# Editing a minibinder against adenylate kinase

The target was adenylate kinase from *Stenotrophomonas maltophilia*.

Target sequence: MRLVLLGPPGSGKGTQATRLKEKLGIAHISTGDMLRAEIAAGSELGKQAKAVMDAGNLVSDDILLGMLESRLTQADVAKGFILDGYPRNVAQANAMDGLLAKIGQPLDAVVQLDVATELLVDRIAGRAKEQGRADDSPEAVRQRLQVYNDQTAPVVDFYAARGTLARVDGVGELDEIEARILAAIKG

Starting minibinder sequence: SRRRRRFRRRLRRARDELRQIPPTEEDMEEFFSDMMEAVREFINADDDDDYEELKQEVYDFYFDFYDDL

All structures and effects on binding described here were predicted by computer, not measured.

## 1. P22K

Replacing a proline in a binder loop with lysine left predicted binding about the same. P22 had rested against target P9 and R144, whereas K22 only grazed P9. The proline's packing therefore seemed to contribute little. The starting design remained the baseline, the best design so far and the parent of the next variant.

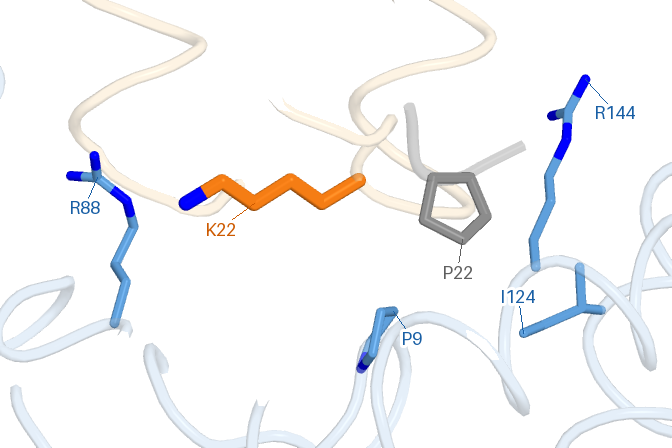
Binder edit P22K, with the old side chain in gray, the new one in orange, and target P9, R88, I124 and R144 in blue. Each close-up shows one of several predicted models, with close polar atoms joined by dashes; a bond that most other predictions lack is treated as absent in the text.

## 2. E25W, S33N and F63R

With E25W and S33N in the binder's helix 2 and F63R in helix 3, predicted binding was far weaker. Previously, E25 had touched target L58, S33 had shared a backbone hydrogen bond with target G56, and F63 had lain against target L35, R36 and I39. The variant could not be placed reliably on the target, so its contacts were unknown. Arginine would plausibly be unwelcome beside hydrophobic residues and another arginine, but the other edits could also have contributed.

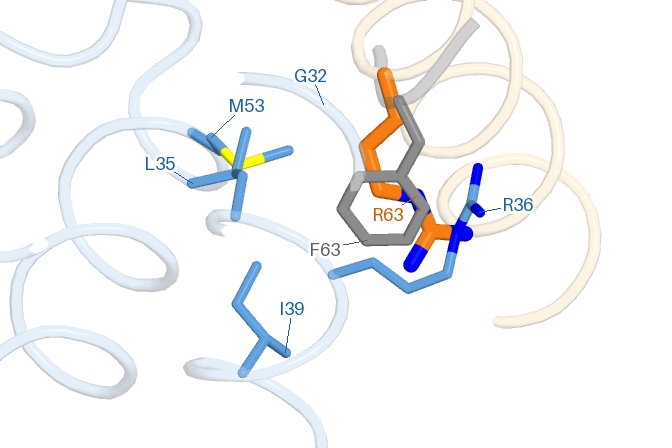
Binder edit F63R with target L35, R36, I39 and M53.

## 3. Q20F

Q20F, in the binder's helix 1, strengthened predicted binding. Glutamine had contacted target A128, and the phenylalanine ring reached target I124 as well. Elsewhere, binder E25 gained a salt bridge to target R88, while binder D68 lost its salt bridge to target K13 and its contact with target G85. The benefit might have come from the added hydrophobic packing or from these wider shifts. This variant became the baseline.

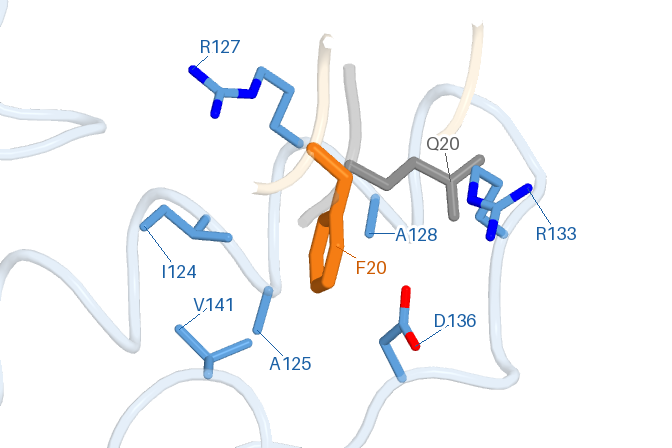
Binder edit Q20F with target I124, R127, A128 and R133.

## 4. P23L, F32M and L69F

Predicted binding weakened when the binder loop edits P23L and L69F were combined with F32M in helix 2. Position 23 had no lasting contact with the target in either form. F32 had met target G56 and L58, while M32 met M53 and G56. F69 kept the leucine's contact with target R88, adding target Y148 and a backbone hydrogen bond to target K13. However, binder F20 lost target I124, and binder E17 lost its salt bridge to target R133. Such losses may have outweighed the local gains.

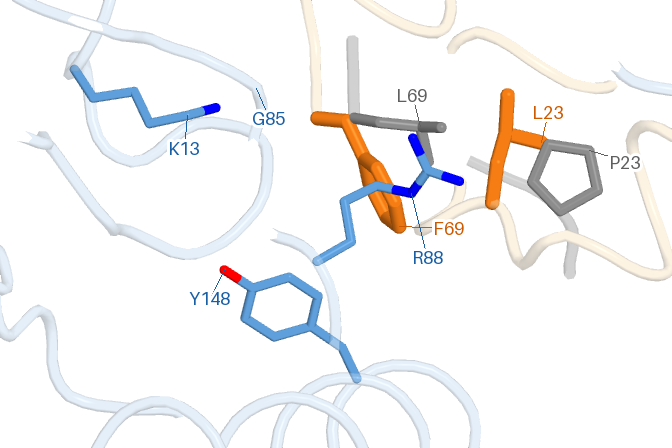
Binder edits L69F and P23L with target K13, G85, R88 and Y148.

## 5. F20Q, E29Q and Y66L

The reversion F20Q, together with E29Q in the binder's helix 2 and Y66L in helix 3, gave stronger predicted binding. Q20 kept target A128 but gave up I124. Q29 still lay against target L58 and now hydrogen-bonded to the backbone of target G56 and L58. Unlike glutamate, glutamine can donate a hydrogen bond to a backbone carbonyl, which may have suited this target loop.

Binder Y66 had contacted target T31, L35, V59 and L64 and bonded to the V59 backbone, whereas the smaller L66 sat against target T31 and G32. Binder M28 and F32 also gained contacts in the target's M53–L58 stretch. No single edit could be credited, and all three passed into the new baseline.

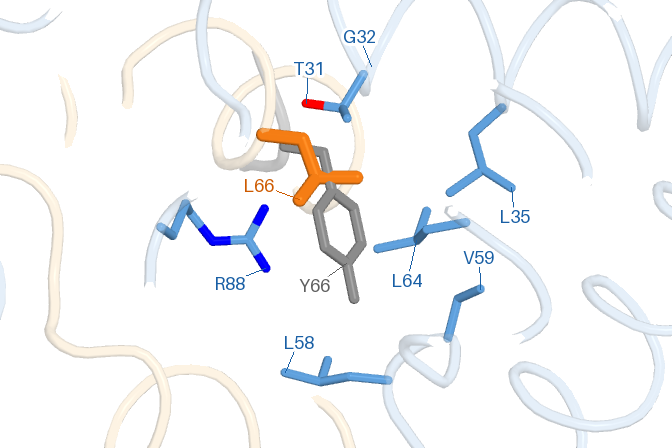
Binder edit Y66L with target T31, G32, L35, V59 and L64.

## 6. Y62H, D64M and L69F

Y62H and D64M in helix 3, with L69F at the binder's tail, weakened predicted binding. H62 preserved the tyrosine's packing and its hydrogen bond to the target V59 backbone. M64 lost the aspartate's salt bridge to target R36 and found no stable replacement. At position 69, packing moved from target R88 to P9, and the backbone hydrogen bond from target K13 to R88. The missing charge pair was a plausible cost, though it was not isolated.

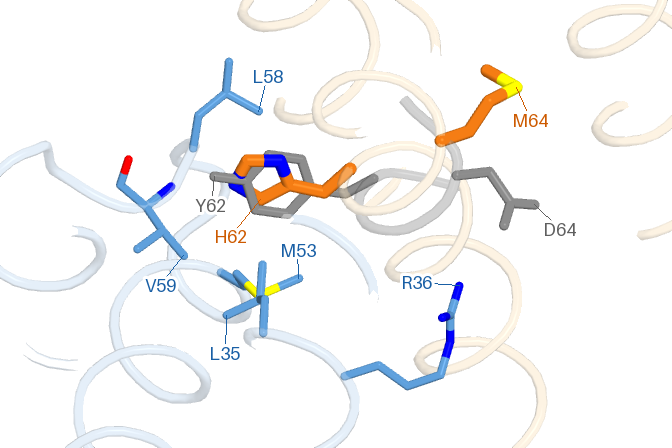
Binder edits Y62H and D64M with target L35, R36, M53, L58 and V59.

## 7. R19L, M28T and F32Y

Predicted binding became far weaker with R19L in the binder's helix 1 and M28T and F32Y in helix 2. L19 lost the arginine's marginal contact with target R127. M28 had leaned on target L58, which the shorter threonine scarcely reached. Y32 kept the phenylalanine's partners and added a hydrogen bond to the target M53 backbone. Poorer coverage of target L58, or the cost of burying a hydroxyl, might have outweighed that bond.

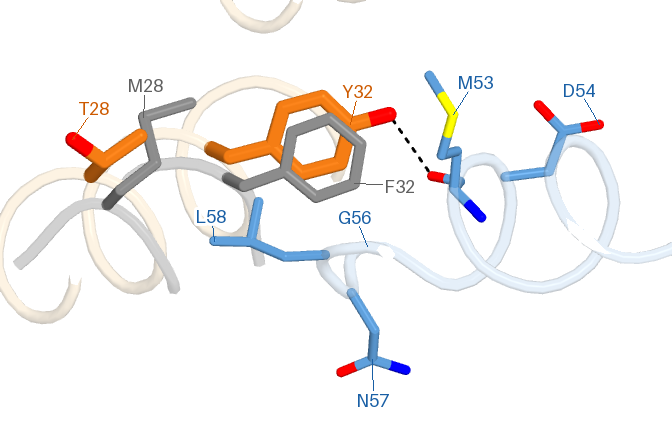
Binder edits F32Y and M28T with target M53, G56, N57 and L58.

## 8. Y62H

On its own, binder Y62H made predicted binding weaker. Histidine kept the hydrogen bond to the target V59 backbone and the contacts with target M53 and L58, but no longer reached L35. Binder M28 and F32 also lost packing. This edit could thus have accounted for some of the decline in variant 6. Because histidine had still touched target L35 there, a smaller, more polar ring in a hydrophobic site was a better explanation than that particular lost contact.

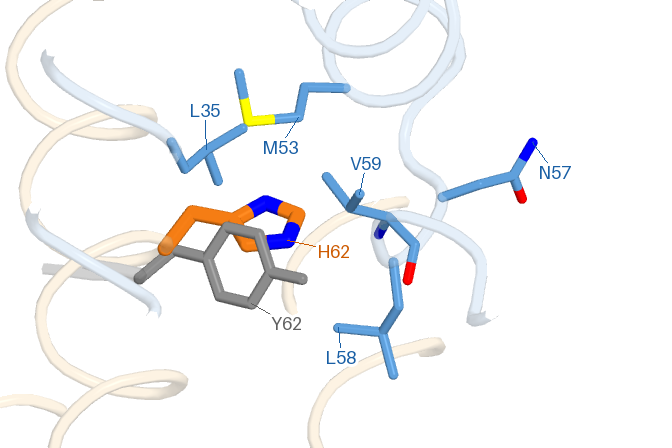
Binder edit Y62H with target L35, M53, L58 and V59.

## 9. Q20I, S33M and L69I

The binder edits Q20I, S33M and L69I made no appreciable difference to predicted binding. I20 added target I124 to the existing A128 contact. M33, like the serine, only brushed target G56, and I69 reproduced the leucine's contacts with target K13 and R88. Reaching target I124 was apparently not enough to improve this baseline.

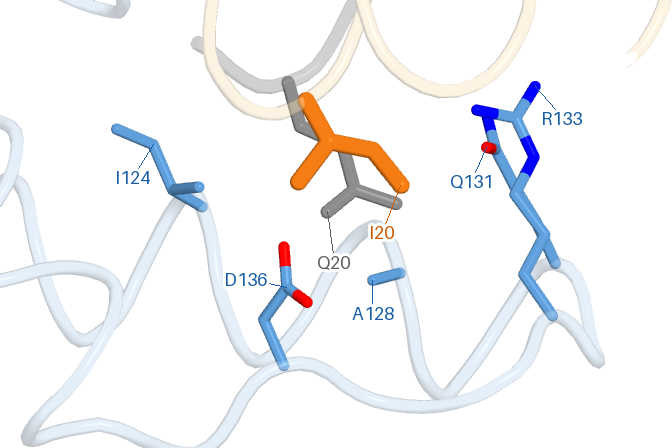
Binder edit Q20I with target I124, A128, Q131 and R133.

## 10. L11I

L11I, in the binder's helix 1, led to weaker predicted binding. Neither side chain made a sustained contact with the target. Farther away, binder I21 lost target V141, while gains included a salt bridge from binder D27 to target R144. The contacts did not explain the result. Isoleucine branches close to the backbone and favors helices less than leucine does, so an effect on the binder's own structure was possible.

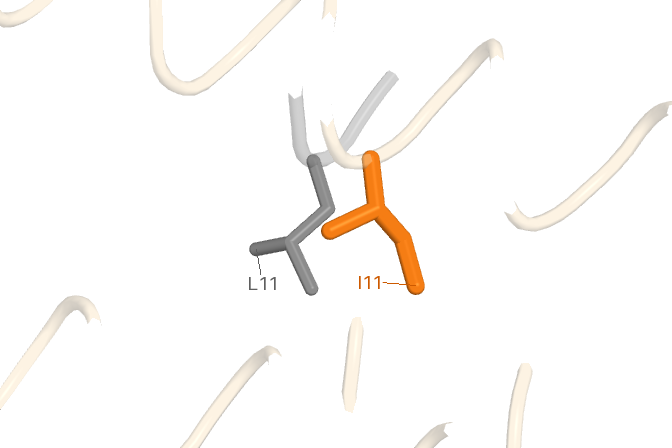
Binder edit L11I, with no target residue near enough to be drawn.

## 11. Y59F

Predicted binding held steady after Y59F in the binder's helix 3. Tyrosine had contacted target K50 and M53 and hydrogen-bonded to target D54, whereas phenylalanine kept only M53. The hydroxyl seemed dispensable, perhaps because water could satisfy the aspartate about as well. The baseline retained Y59.

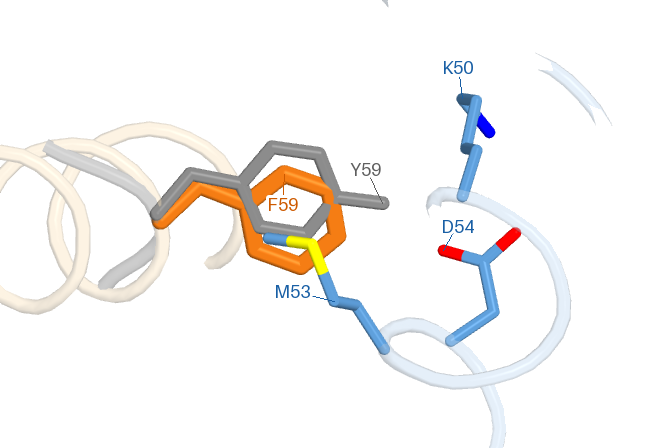
Binder edit Y59F with target K50, M53 and D54.

## 12. E53Q, V58I and F63A

Combining E53Q, V58I and F63A in the binder's helix 3 weakened predicted binding sharply. Binder positions 53 and 58 had no persistent target contacts before or after. F63 had spanned target L35, R36, I39 and M53, but alanine reached only target G32 and R36. Removing the ring from this largely hydrophobic patch was the likeliest cause, consistent with variant 2, although F63 was never edited alone.

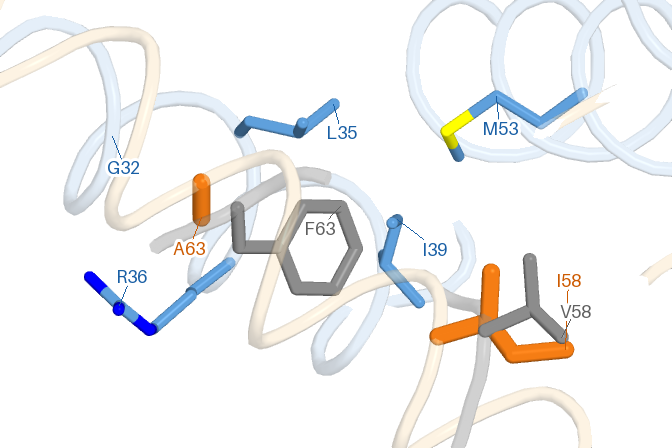
Binder edits F63A and V58I with target G32, L35, R36, I39 and M53.

## 13. Q20W

With binder Q20W, predicted binding was essentially unchanged. Tryptophan exchanged the glutamine's contact with target A128 for I124 and R127. Phenylalanine had helped here in the starting design, but neither this ring nor the isoleucine of variant 9 improved the later baseline. Any benefit of hydrophobic bulk seemed to depend on the exact side chain or the surrounding sequence.

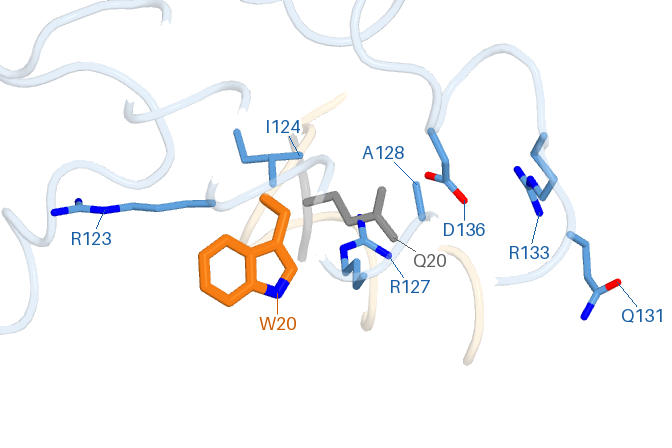
Binder edit Q20W with target I124, R127 and A128.

## 14. D16S, Q20V and L66R

D16S and Q20V in the binder's helix 1, with L66R in helix 3, left predicted binding near the baseline. Position 16 traded a faint contact with target R133 for one with Q131, and V20 stayed against target A128. R66 kept target T31, lost target G32 and brought its positive charge near target R88. Position 66 appeared tolerant, although other changes, such as binder Y62 settling against target V59, could have masked a penalty.

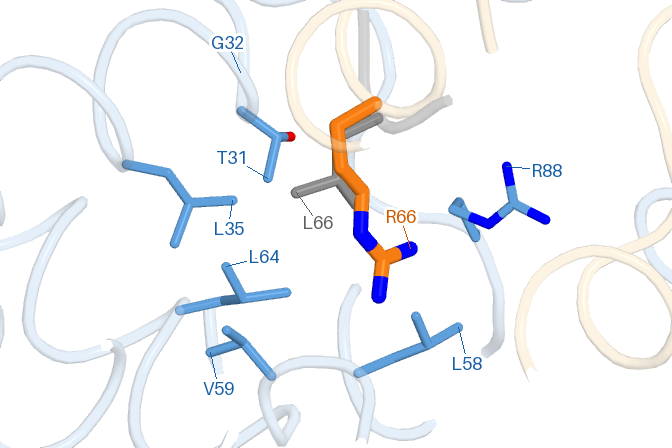
Binder edit L66R with target T31, G32 and R88.

## 15. Y62M

The single binder edit Y62M made predicted binding far weaker. Methionine still touched target M53 and L58, but lost target L35 and the hydrogen bond to the target V59 backbone. Binder M28 and F32 both lost target L58 as well. The series suggested that ring packing and hydrogen bonding each mattered: tyrosine offered both, histidine kept the bond with a smaller ring, and methionine had neither ring nor bond.

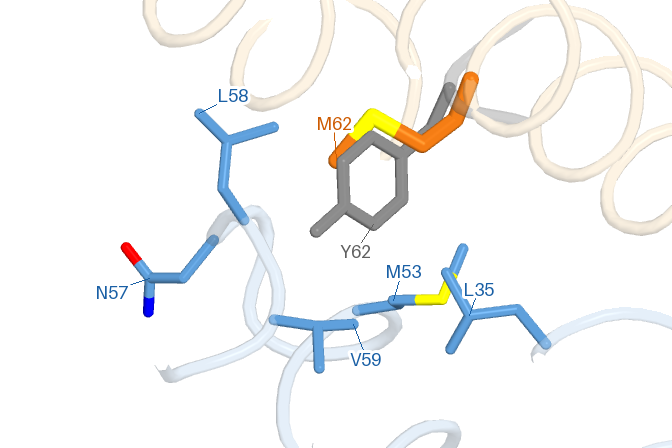
Binder edit Y62M with target L35, M53, L58 and V59.

## 16. E25Q, D60N and D64K

Replacing three acidic binder residues through E25Q, D60N and D64K gave weaker predicted binding. The salt bridge from E25 to target R88 became a hydrogen bond from the neutral Q25. D60 had skimmed target R36 and D64 had formed a salt bridge with it, but neither replacement held a target contact. Together with variant 6, this suggested that the target's arginines favored acidic partners, without showing which pairing mattered most.

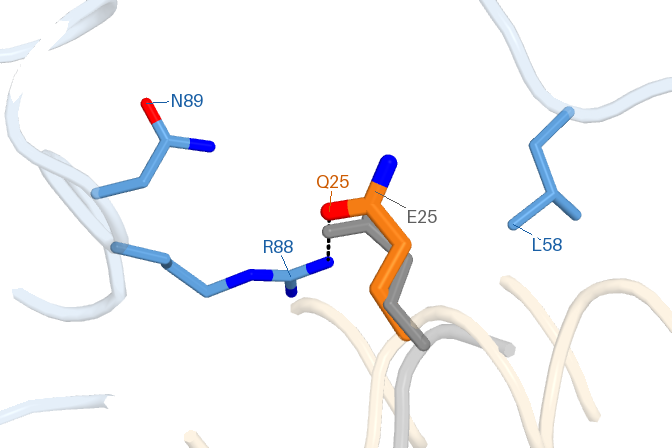
Binder edit E25Q with target L58, R88 and N89.

## 17. I21G, F32M and Y62H

Predicted binding was much weaker when I21G, in the loop after the binder's helix 1, accompanied F32M and Y62H. Glycine lost the isoleucine's packing against target V141 and R144, though its backbone still bonded to R144 and now also to target D136. M32 lost target N57 and L58, and H62 lost target L35. The decline exceeded that of Y62H alone, so the reduced packing at positions 21 and 32, or a floppier loop, probably added to the cost.

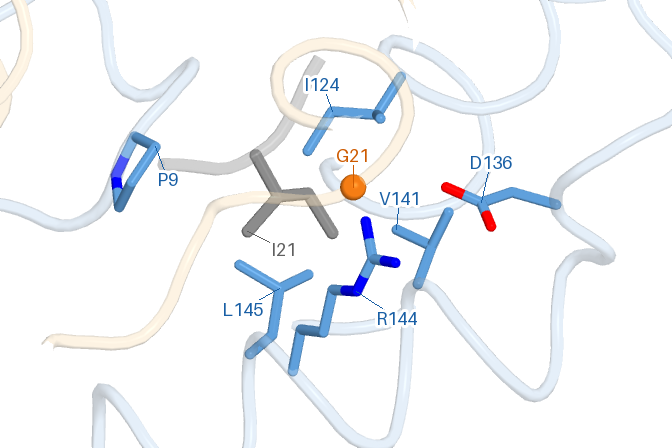
Binder edit I21G with target D136, V141, R144 and L145.

## 18. F32M

Binder F32M by itself left predicted binding about the same. Methionine kept target M53, G56 and N57 but lost L58. Elsewhere, binder Q29 lost its bond to target L58, while binder D27 gained a salt bridge to target R144. A flexible hydrophobic chain could apparently stand in for this ring. That pointed toward the other edits in variants 4 and 17, or their combination with F32M, as the source of those declines. The baseline stayed in place.

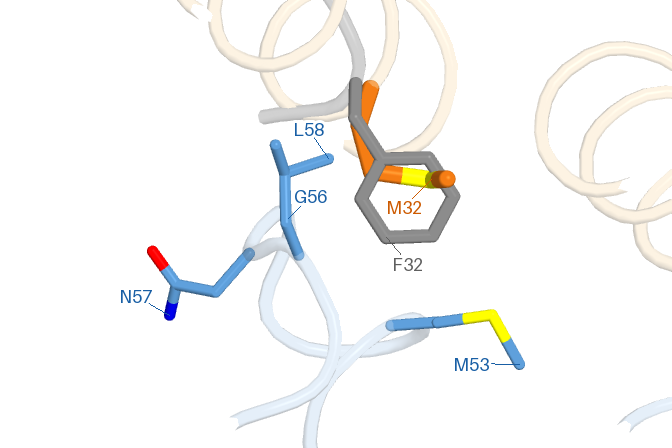
Binder edit F32M with target M53, G56, N57 and L58.

## The resulting design

Variant 5 was the best overall, with a confidently modelled interface and stronger predicted binding than the start. Because position 20 had reverted to glutamine, it differed from the start only by E29Q and Y66L.

Final sequence: SRRRRRFRRRLRRARDELRQIPPTEEDMQEFFSDMMEAVREFINADDDDDYEELKQEVYDFYFDFLDDL

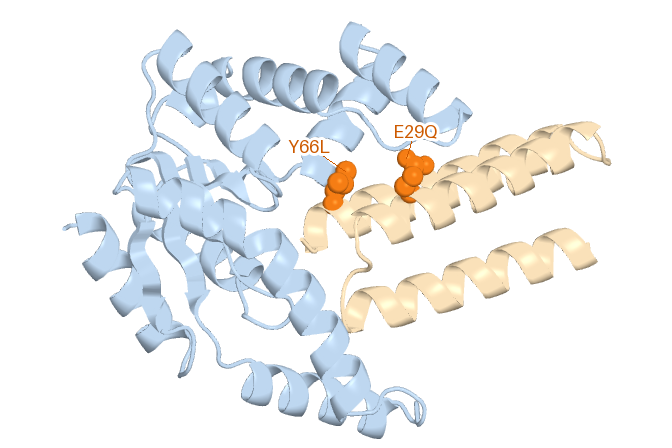
The final complex, with the target in pale blue, the binder in pale orange, and the changed binder side chains Q29 and L66 as orange spheres.

## What this target wants from a binder

The predictions favored large aromatic side chains on the binder's helix 3, facing the patch formed by target L35, I39, M53 and L58. The clearest case was binder Y62, which combined ring packing with a hydrogen bond to the target V59 backbone. Binder F63 also appeared central, on evidence from combined edits.

Around this core, the favored binder covered the target's G56–L58 loop with hydrophobic residues at positions 28 and 32 and a hydrogen-bonding glutamine at 29, introduced together with leucine at 66. It set acidic E25 and D64 against target R88 and R36, respectively, and hydrophobic I21 against target V141 and R144. Apart from position 32, these preferences also rested on combined edits.

There was more freedom at binder position 20, at 32 (phenylalanine or methionine), at 59 (tyrosine or phenylalanine) and probably at 66. The predictions disfavored histidine or methionine at 62 and isoleucine at 11, even though position 11 lay outside the interface. They also disfavored combinations that made position 63 small or charged, shortened 21 or 28, or removed the acids facing the target's arginines.